Scientist: What surface does this nanobody cover on its target, an HPt domain-containing protein?

The target sequence is: MSYIFPEHDLDLSFLFEIADGSDDFIVESIEMFLQQTPELLQTITTAIENKEWALVATASHKLKPNLGFFGMPISQATIQEVEIMAKEGASNPDLLVAKFKTVKQLVVSNLDRLVKIKADKEAGL

The starting nanobody is: QLQLVESGGGLVQAGGSMRLSCAASRNISLMDVGWHRQAPGKQRELVAKIISKKKDYADSVKGRFTISRDNTKNTVYLQMNSLKVEDTAVYYCAAYNFLMGDTYWGQGTQVTVSS

Colleague: It covers a mostly helical face, where hydrophobic side chains lie among charged and polar ones, together with a short loop. Residues are numbered sequentially along each chain, without an antibody numbering scheme. Every structure here, and every gain, loss or lack of effect, is a computational estimate rather than a measurement.

Scientist: The starting nanobody is our working design, then. What about arginine in place of its Ser52, with proline in place of Phe98?

Colleague: Ser52, in CDR2, hydrogen-bonds to the backbone of target Ala19 and lies against that residue and Phe25. Phe98, in CDR3, meets target Phe14 and Phe69. The pair is predicted to be severely damaging. No reliable bound arrangement emerges, and this trial cannot separate the two substitutions.

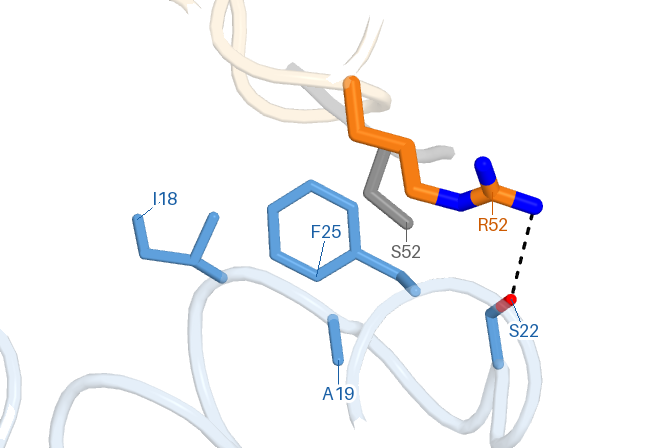
Arginine (orange) in place of binder Ser52 (gray), with target Ile18, Ala19, Ser22 and Phe25 in blue. Here and below, any dashes link polar atoms that lie close in one sampled model; the text goes by what most predictions agree on, which may be fewer bonds.

Scientist: And arginine in place of Gly101?

Colleague: This CDR3 glycine only grazes target Pro65. The substitution is predicted to be very harmful, leaving the binder's placement uncertain. There may be no room for a long side chain, or the loop may need glycine's flexibility.

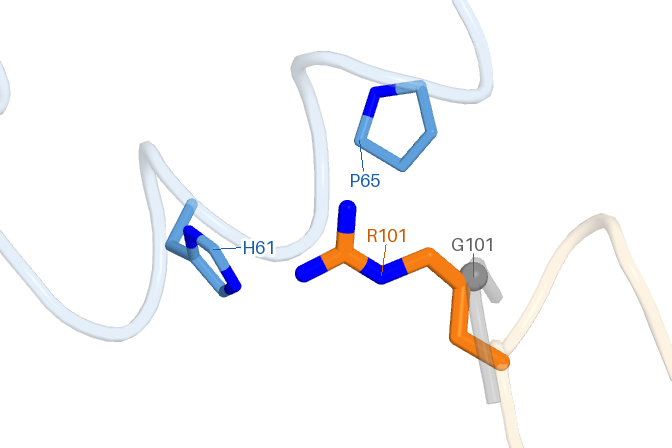
Arginine in place of binder Gly101, near target His61 and Pro65.

Scientist: How about histidine in place of Leu30, plus tyrosine in place of Ile51?

Colleague: Leu30, in CDR1, rests on target Phe25, Glu28 and Ser29, and Ile51, in CDR2, on target Ile18 and Phe25. Together the substitutions are predicted to be highly damaging, with no convincing complex. Partly polar rings may fit poorly around target Phe25, though either could be responsible.

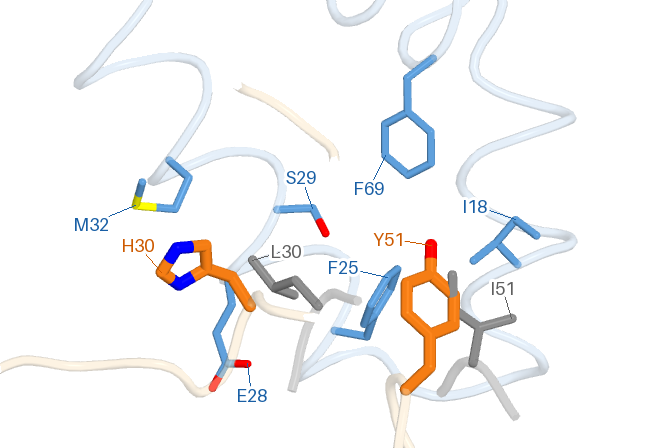
Histidine and tyrosine in place of binder Leu30 and Ile51, near target Ile18, Phe25 and Glu28.

Scientist: What does valine in place of Phe98 do?

Colleague: It removes the ring lying against target Phe14 and Phe69, and is predicted to be harmful. The new contacts are uncertain, but a short, beta-branched side chain may suit this spot poorly.

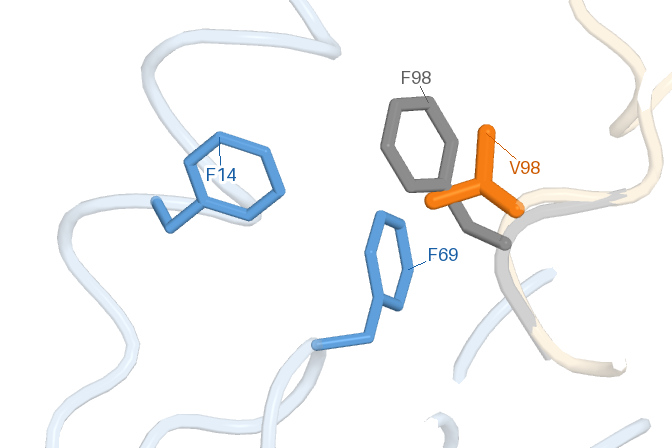
Valine in place of binder Phe98, beside target Phe14 and Phe69.

Scientist: Suppose tryptophan goes in place of both Ser52 and Leu99.

Colleague: Ser52 sits against target Ala19 and Phe25. Leu99, in CDR3, nestles among target Met32, Asn66, Phe69 and Phe70, its backbone hydrogen-bonded to that asparagine. This trial is predicted to be very damaging and yields no dependable structure. Crowding is plausible at either site.

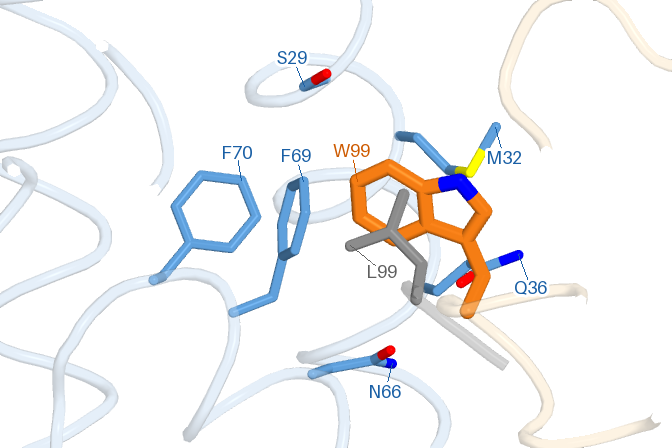
Tryptophan in place of binder Leu99, among target Met32, Asn66, Phe69 and Phe70.

Scientist: What about arginine in place of Ile51?

Colleague: The isoleucine covers target Ile18 and Phe25. Arginine is predicted to be severely harmful. The binder cannot be placed reliably, probably because a charge is costly to bury against those hydrophobic residues.

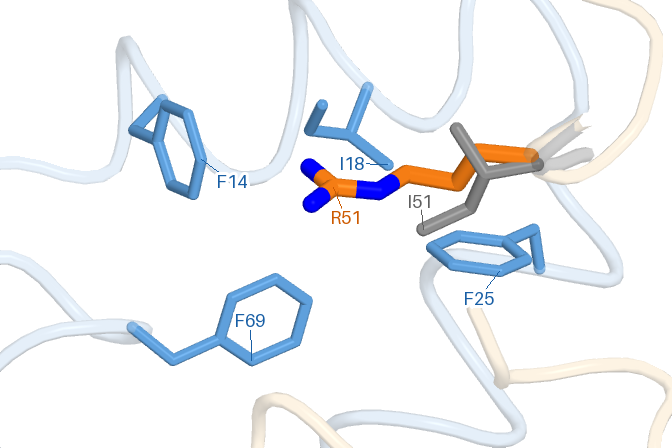
Arginine in place of binder Ile51, laid onto the earlier design's pose near target Ile18 and Phe25.

Scientist: And leucine in place of Phe98?

Colleague: The ring touches target Phe14 and Phe69. Leucine is predicted to be tolerated, with no clear gain, so the working design stays. It keeps only the Phe69 contact, while binder Met100 picks up target Lys62. A nonaromatic side chain can apparently serve here.

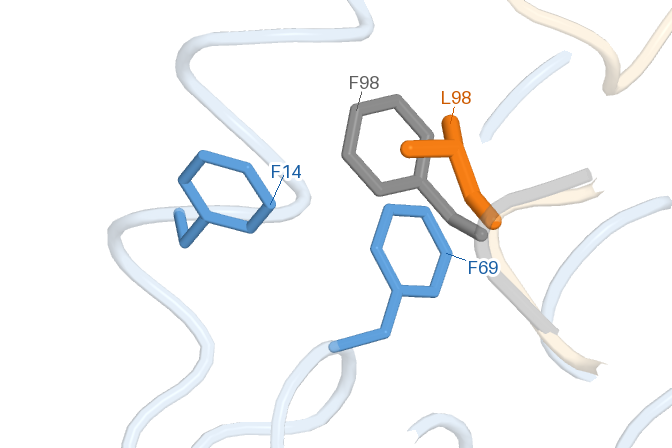
Leucine in place of binder Phe98, beside target Phe14 and Phe69.

Scientist: How does histidine in place of Ser52 fare?

Colleague: Serine contacts target Phe25 and bonds to the Ala19 backbone. Histidine is predicted to be damaging, and no trustworthy complex results. Its ring probably cannot fit where the small hydroxyl approaches the target backbone.

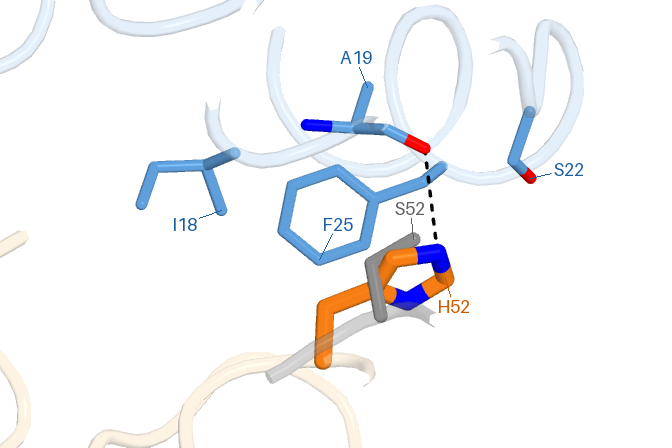
Histidine in place of binder Ser52, near target Ala19 and Phe25.

Scientist: What of leucine in place of Ile51, with valine in place of Phe98?

Colleague: Ile51 meets target Ile18 and Phe25, and Phe98 meets target Phe14 and Phe69. The combination is predicted to be very harmful, with the contacts unresolved. Valine alone costs less, which suggests that even altered branching at position 51 matters.

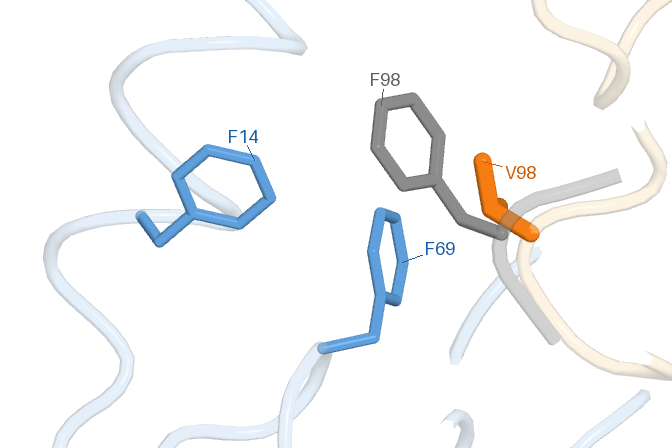
Valine in place of binder Phe98 in the paired variant, beside target Phe14 and Phe69.

Scientist: And lysine in place of Phe98?

Colleague: Trading the ring on target Phe14 and Phe69 for lysine is predicted to be highly damaging. No reliable placement appears, and those nonpolar neighbours probably accommodate a charge poorly.

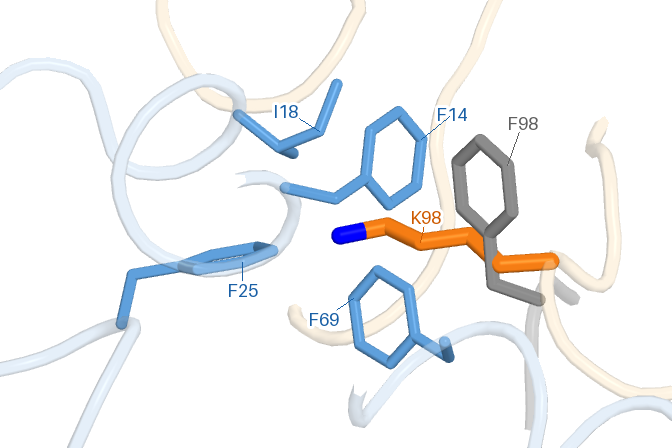
Lysine in place of binder Phe98, laid onto the earlier design's pose near target Phe14 and Phe69.

Scientist: How about arginine in place of Lys53, with serine in place of Met100?

Colleague: Lys53, in CDR2, only brushes target Ser22, as Met100, in CDR3, does target Gln36 and Pro65. The pair is predicted to be advantageous, and both enter the working design. Arg53 settles against target Ser22, while Ser100 just skims target Pro65. Closer contact with the target loop may help, but neither substitution can be credited alone.

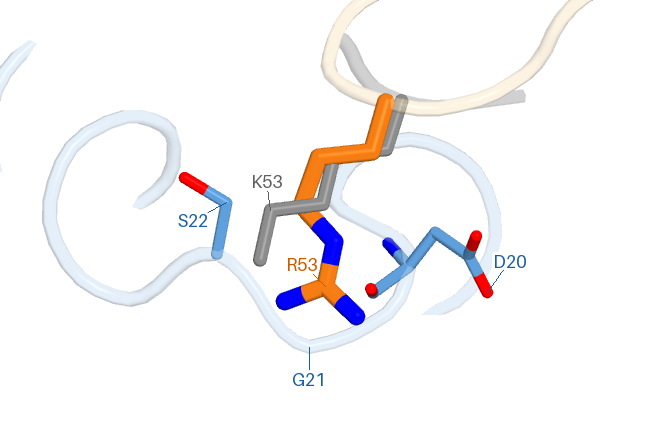
Arginine in place of binder Lys53, beside target Asp20, Gly21 and Ser22.

Scientist: From there, what does methionine in place of Leu99 do?

Colleague: Leucine lies among target Met32, Asn66, Phe69 and Phe70. Methionine is predicted to be helpful and is carried forward. It keeps those contacts and the backbone hydrogen bond to target Asn66, and also reaches target Phe33, while binder Arg53 gains target Gly21. The longer, flexible chain seems to fill the hydrophobic pocket better.

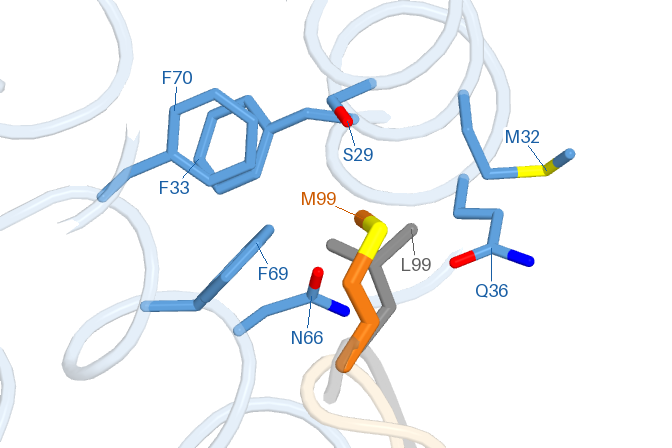
Methionine in place of binder Leu99, among target Met32, Phe33, Asn66, Phe69 and Phe70.

Scientist: What about proline in place of Phe98 by itself?

Colleague: The ring now touches target Phe14, Ile18 and Phe69. Proline is predicted to be harmless, though it is not adopted. It retains only Phe69, so the other contacts seem dispensable here. That casts suspicion on binder Arg52 in the first trial, although the working design has since changed.

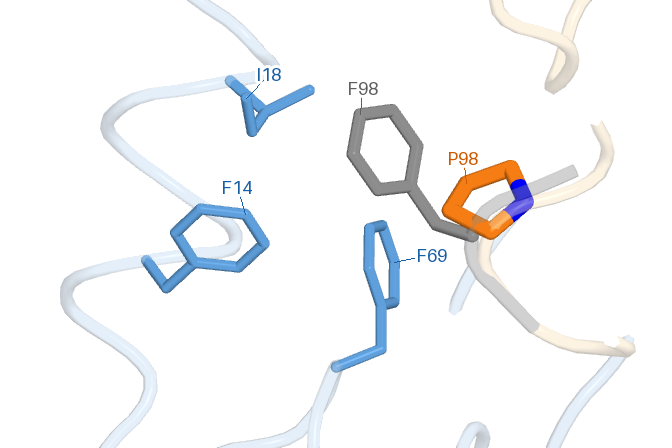
Proline in place of binder Phe98, near target Phe14, Ile18 and Phe69.

Scientist: And valine in place of the binder's Ser29, with histidine in place of Leu30?

Colleague: That CDR1 serine hydrogen-bonds to target Glu28, and Leu30 leans on target Phe25, Glu28 and Ser29. The pair is predicted to be severely damaging. With no credible complex, this trial alone cannot distinguish a lost hydrogen bond from disturbed packing.

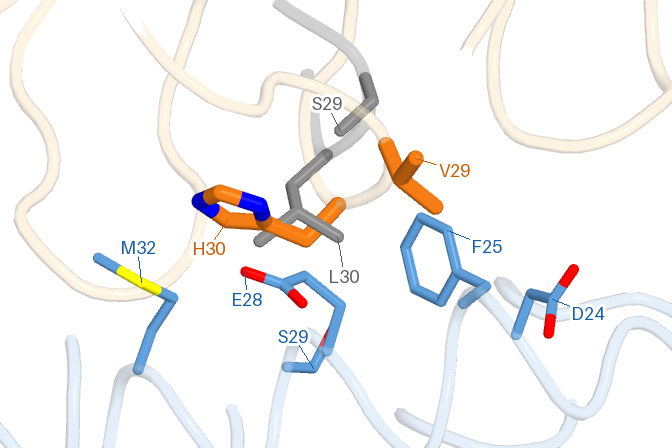
Valine and histidine in place of binder Ser29 and Leu30, near target Phe25 and Glu28.

Scientist: What about just histidine in place of Leu30?

Colleague: Replacing the leucine on target Phe25, Glu28 and Ser29 is predicted to be very harmful, and placement is again uncertain. Histidine alone could therefore account for both paired losses involving it, probably because this helix surface favors a nonpolar partner.

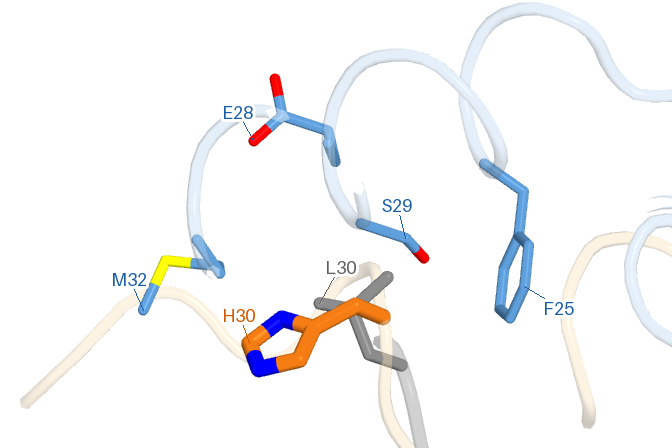
Histidine in place of binder Leu30, near target Phe25, Glu28, Ser29 and Met32.

Scientist: And lysine in place of the binder's Ser29?

Colleague: Serine's hydrogen-bond partner is target Glu28. Lysine is predicted to be tolerated, leaving the working design unchanged. It lies along Glu28 and forms salt bridges with it and target Asp24, while binder Leu30 loses target Ser29. The lost packing, or competition from water, may offset the new pairings.

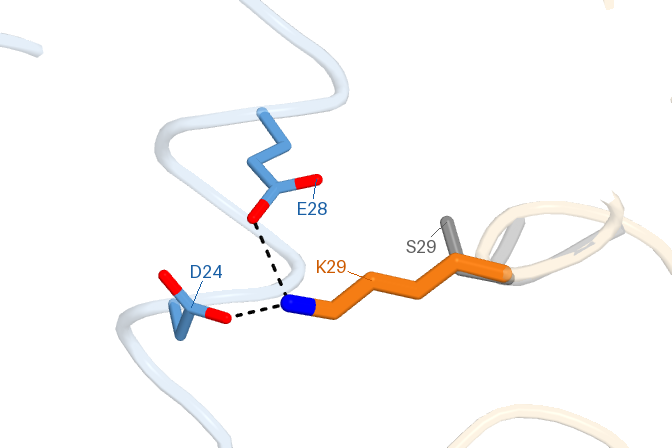
Lysine in place of binder Ser29, beside target Asp24 and Glu28.

Scientist: How does tyrosine in place of Arg53 fare?

Colleague: Arginine hydrogen-bonds to the backbone of target Asp20 and rests on Gly21. Tyrosine is predicted to be highly damaging, with no dependable arrangement. A rigid ring probably cannot reproduce arginine's flexible reach to that loop.

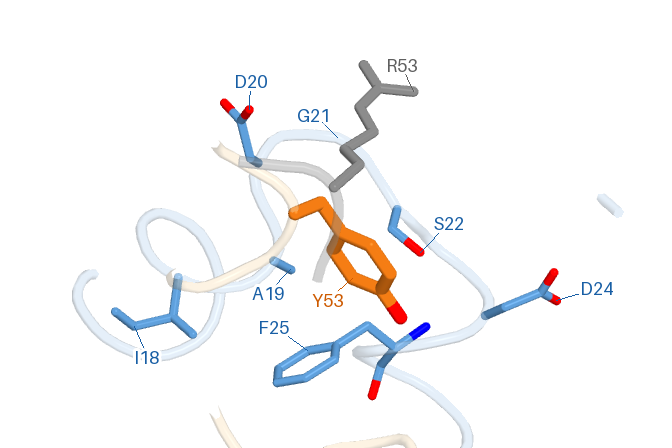
Tyrosine in place of binder Arg53, laid onto the earlier design's pose near target Asp20, Gly21 and Ser22.

Scientist: What about threonine in place of Met99?

Colleague: Methionine contacts target Met32, Phe33, Asn66, Phe69 and Phe70. Threonine is predicted to be harmful. It keeps only Asn66 and Phe69 and loses the backbone hydrogen bond, although binder Leu30 gains target Met32. The short, polar side chain likely leaves the pocket underfilled.

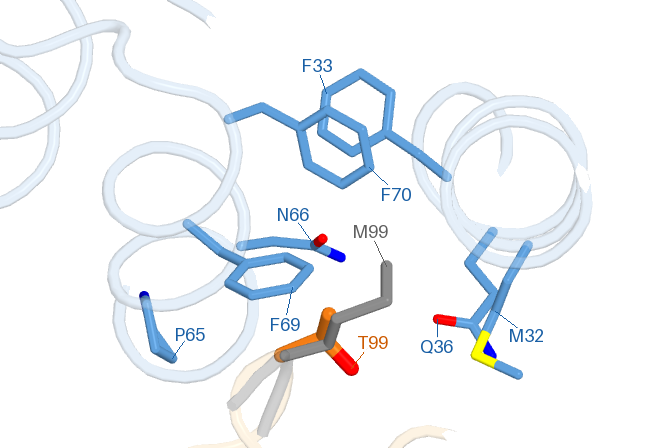
Threonine in place of binder Met99, among target Met32, Phe33, Asn66, Phe69 and Phe70.

Scientist: And tyrosine in place of Phe98?

Colleague: Phenylalanine meets target Phe14, Ile18 and Phe69. Tyrosine is predicted to be advantageous and joins the working design. It keeps both aromatic partners but not Ile18, so the contacts do not explain the gain.

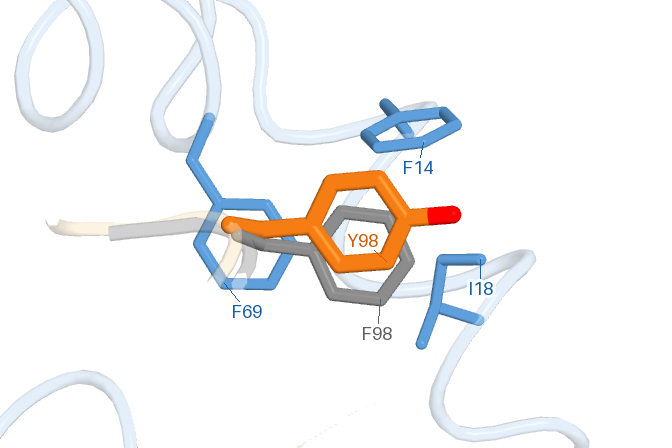
Tyrosine in place of binder Phe98, near target Phe14, Ile18 and Phe69.

Scientist: Which design ranks highest overall?

Colleague: The one carrying Arg53, Tyr98, Met99 and Ser100, a combination predicted to be strongly advantageous over the start, with a confidently modelled interface.

Its sequence is: QLQLVESGGGLVQAGGSMRLSCAASRNISLMDVGWHRQAPGKQRELVAKIISRKKDYADSVKGRFTISRDNTKNTVYLQMNSLKVEDTAVYYCAAYNYMSGDTYWGQGTQVTVSS

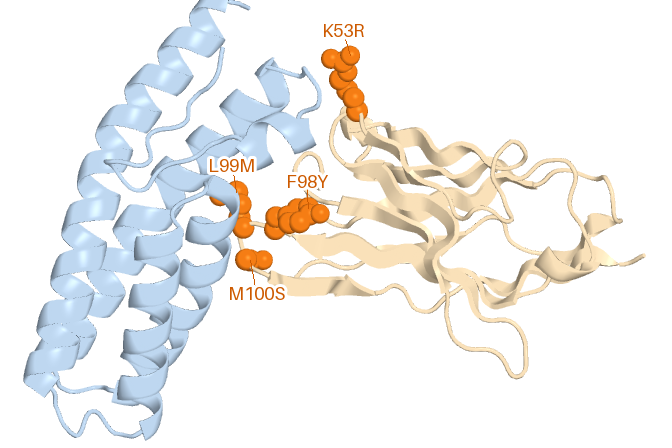
The whole final complex, with the target pale blue, the binder pale orange and side chains that differ from the start as orange spheres.

Scientist: So what does this target want from a binder?

Colleague: The predictions favor a closely fitted hydrophobic centre. Binder Leu30 and Ile51 supply aliphatic side chains around target Phe25, and a long, flexible methionine at 99 reaches toward target Phe33. Position 98, against target Phe69, does best with tyrosine, though leucine and proline are each tolerated in the design where they appear.

Around that centre, they favor polar contacts: a small serine at 52 and arginine at 53 bond to the target backbone from Ala19 to Gly21, and serine or lysine at binder position 29 pairs with target Glu28. Binder Lys54 forms a salt bridge with target Glu17, though no trial tests it.

They argue against arginine at 51 or 101, lysine or valine at 98, histidine at 30, bulk at 52, tyrosine at 53 and threonine at 99.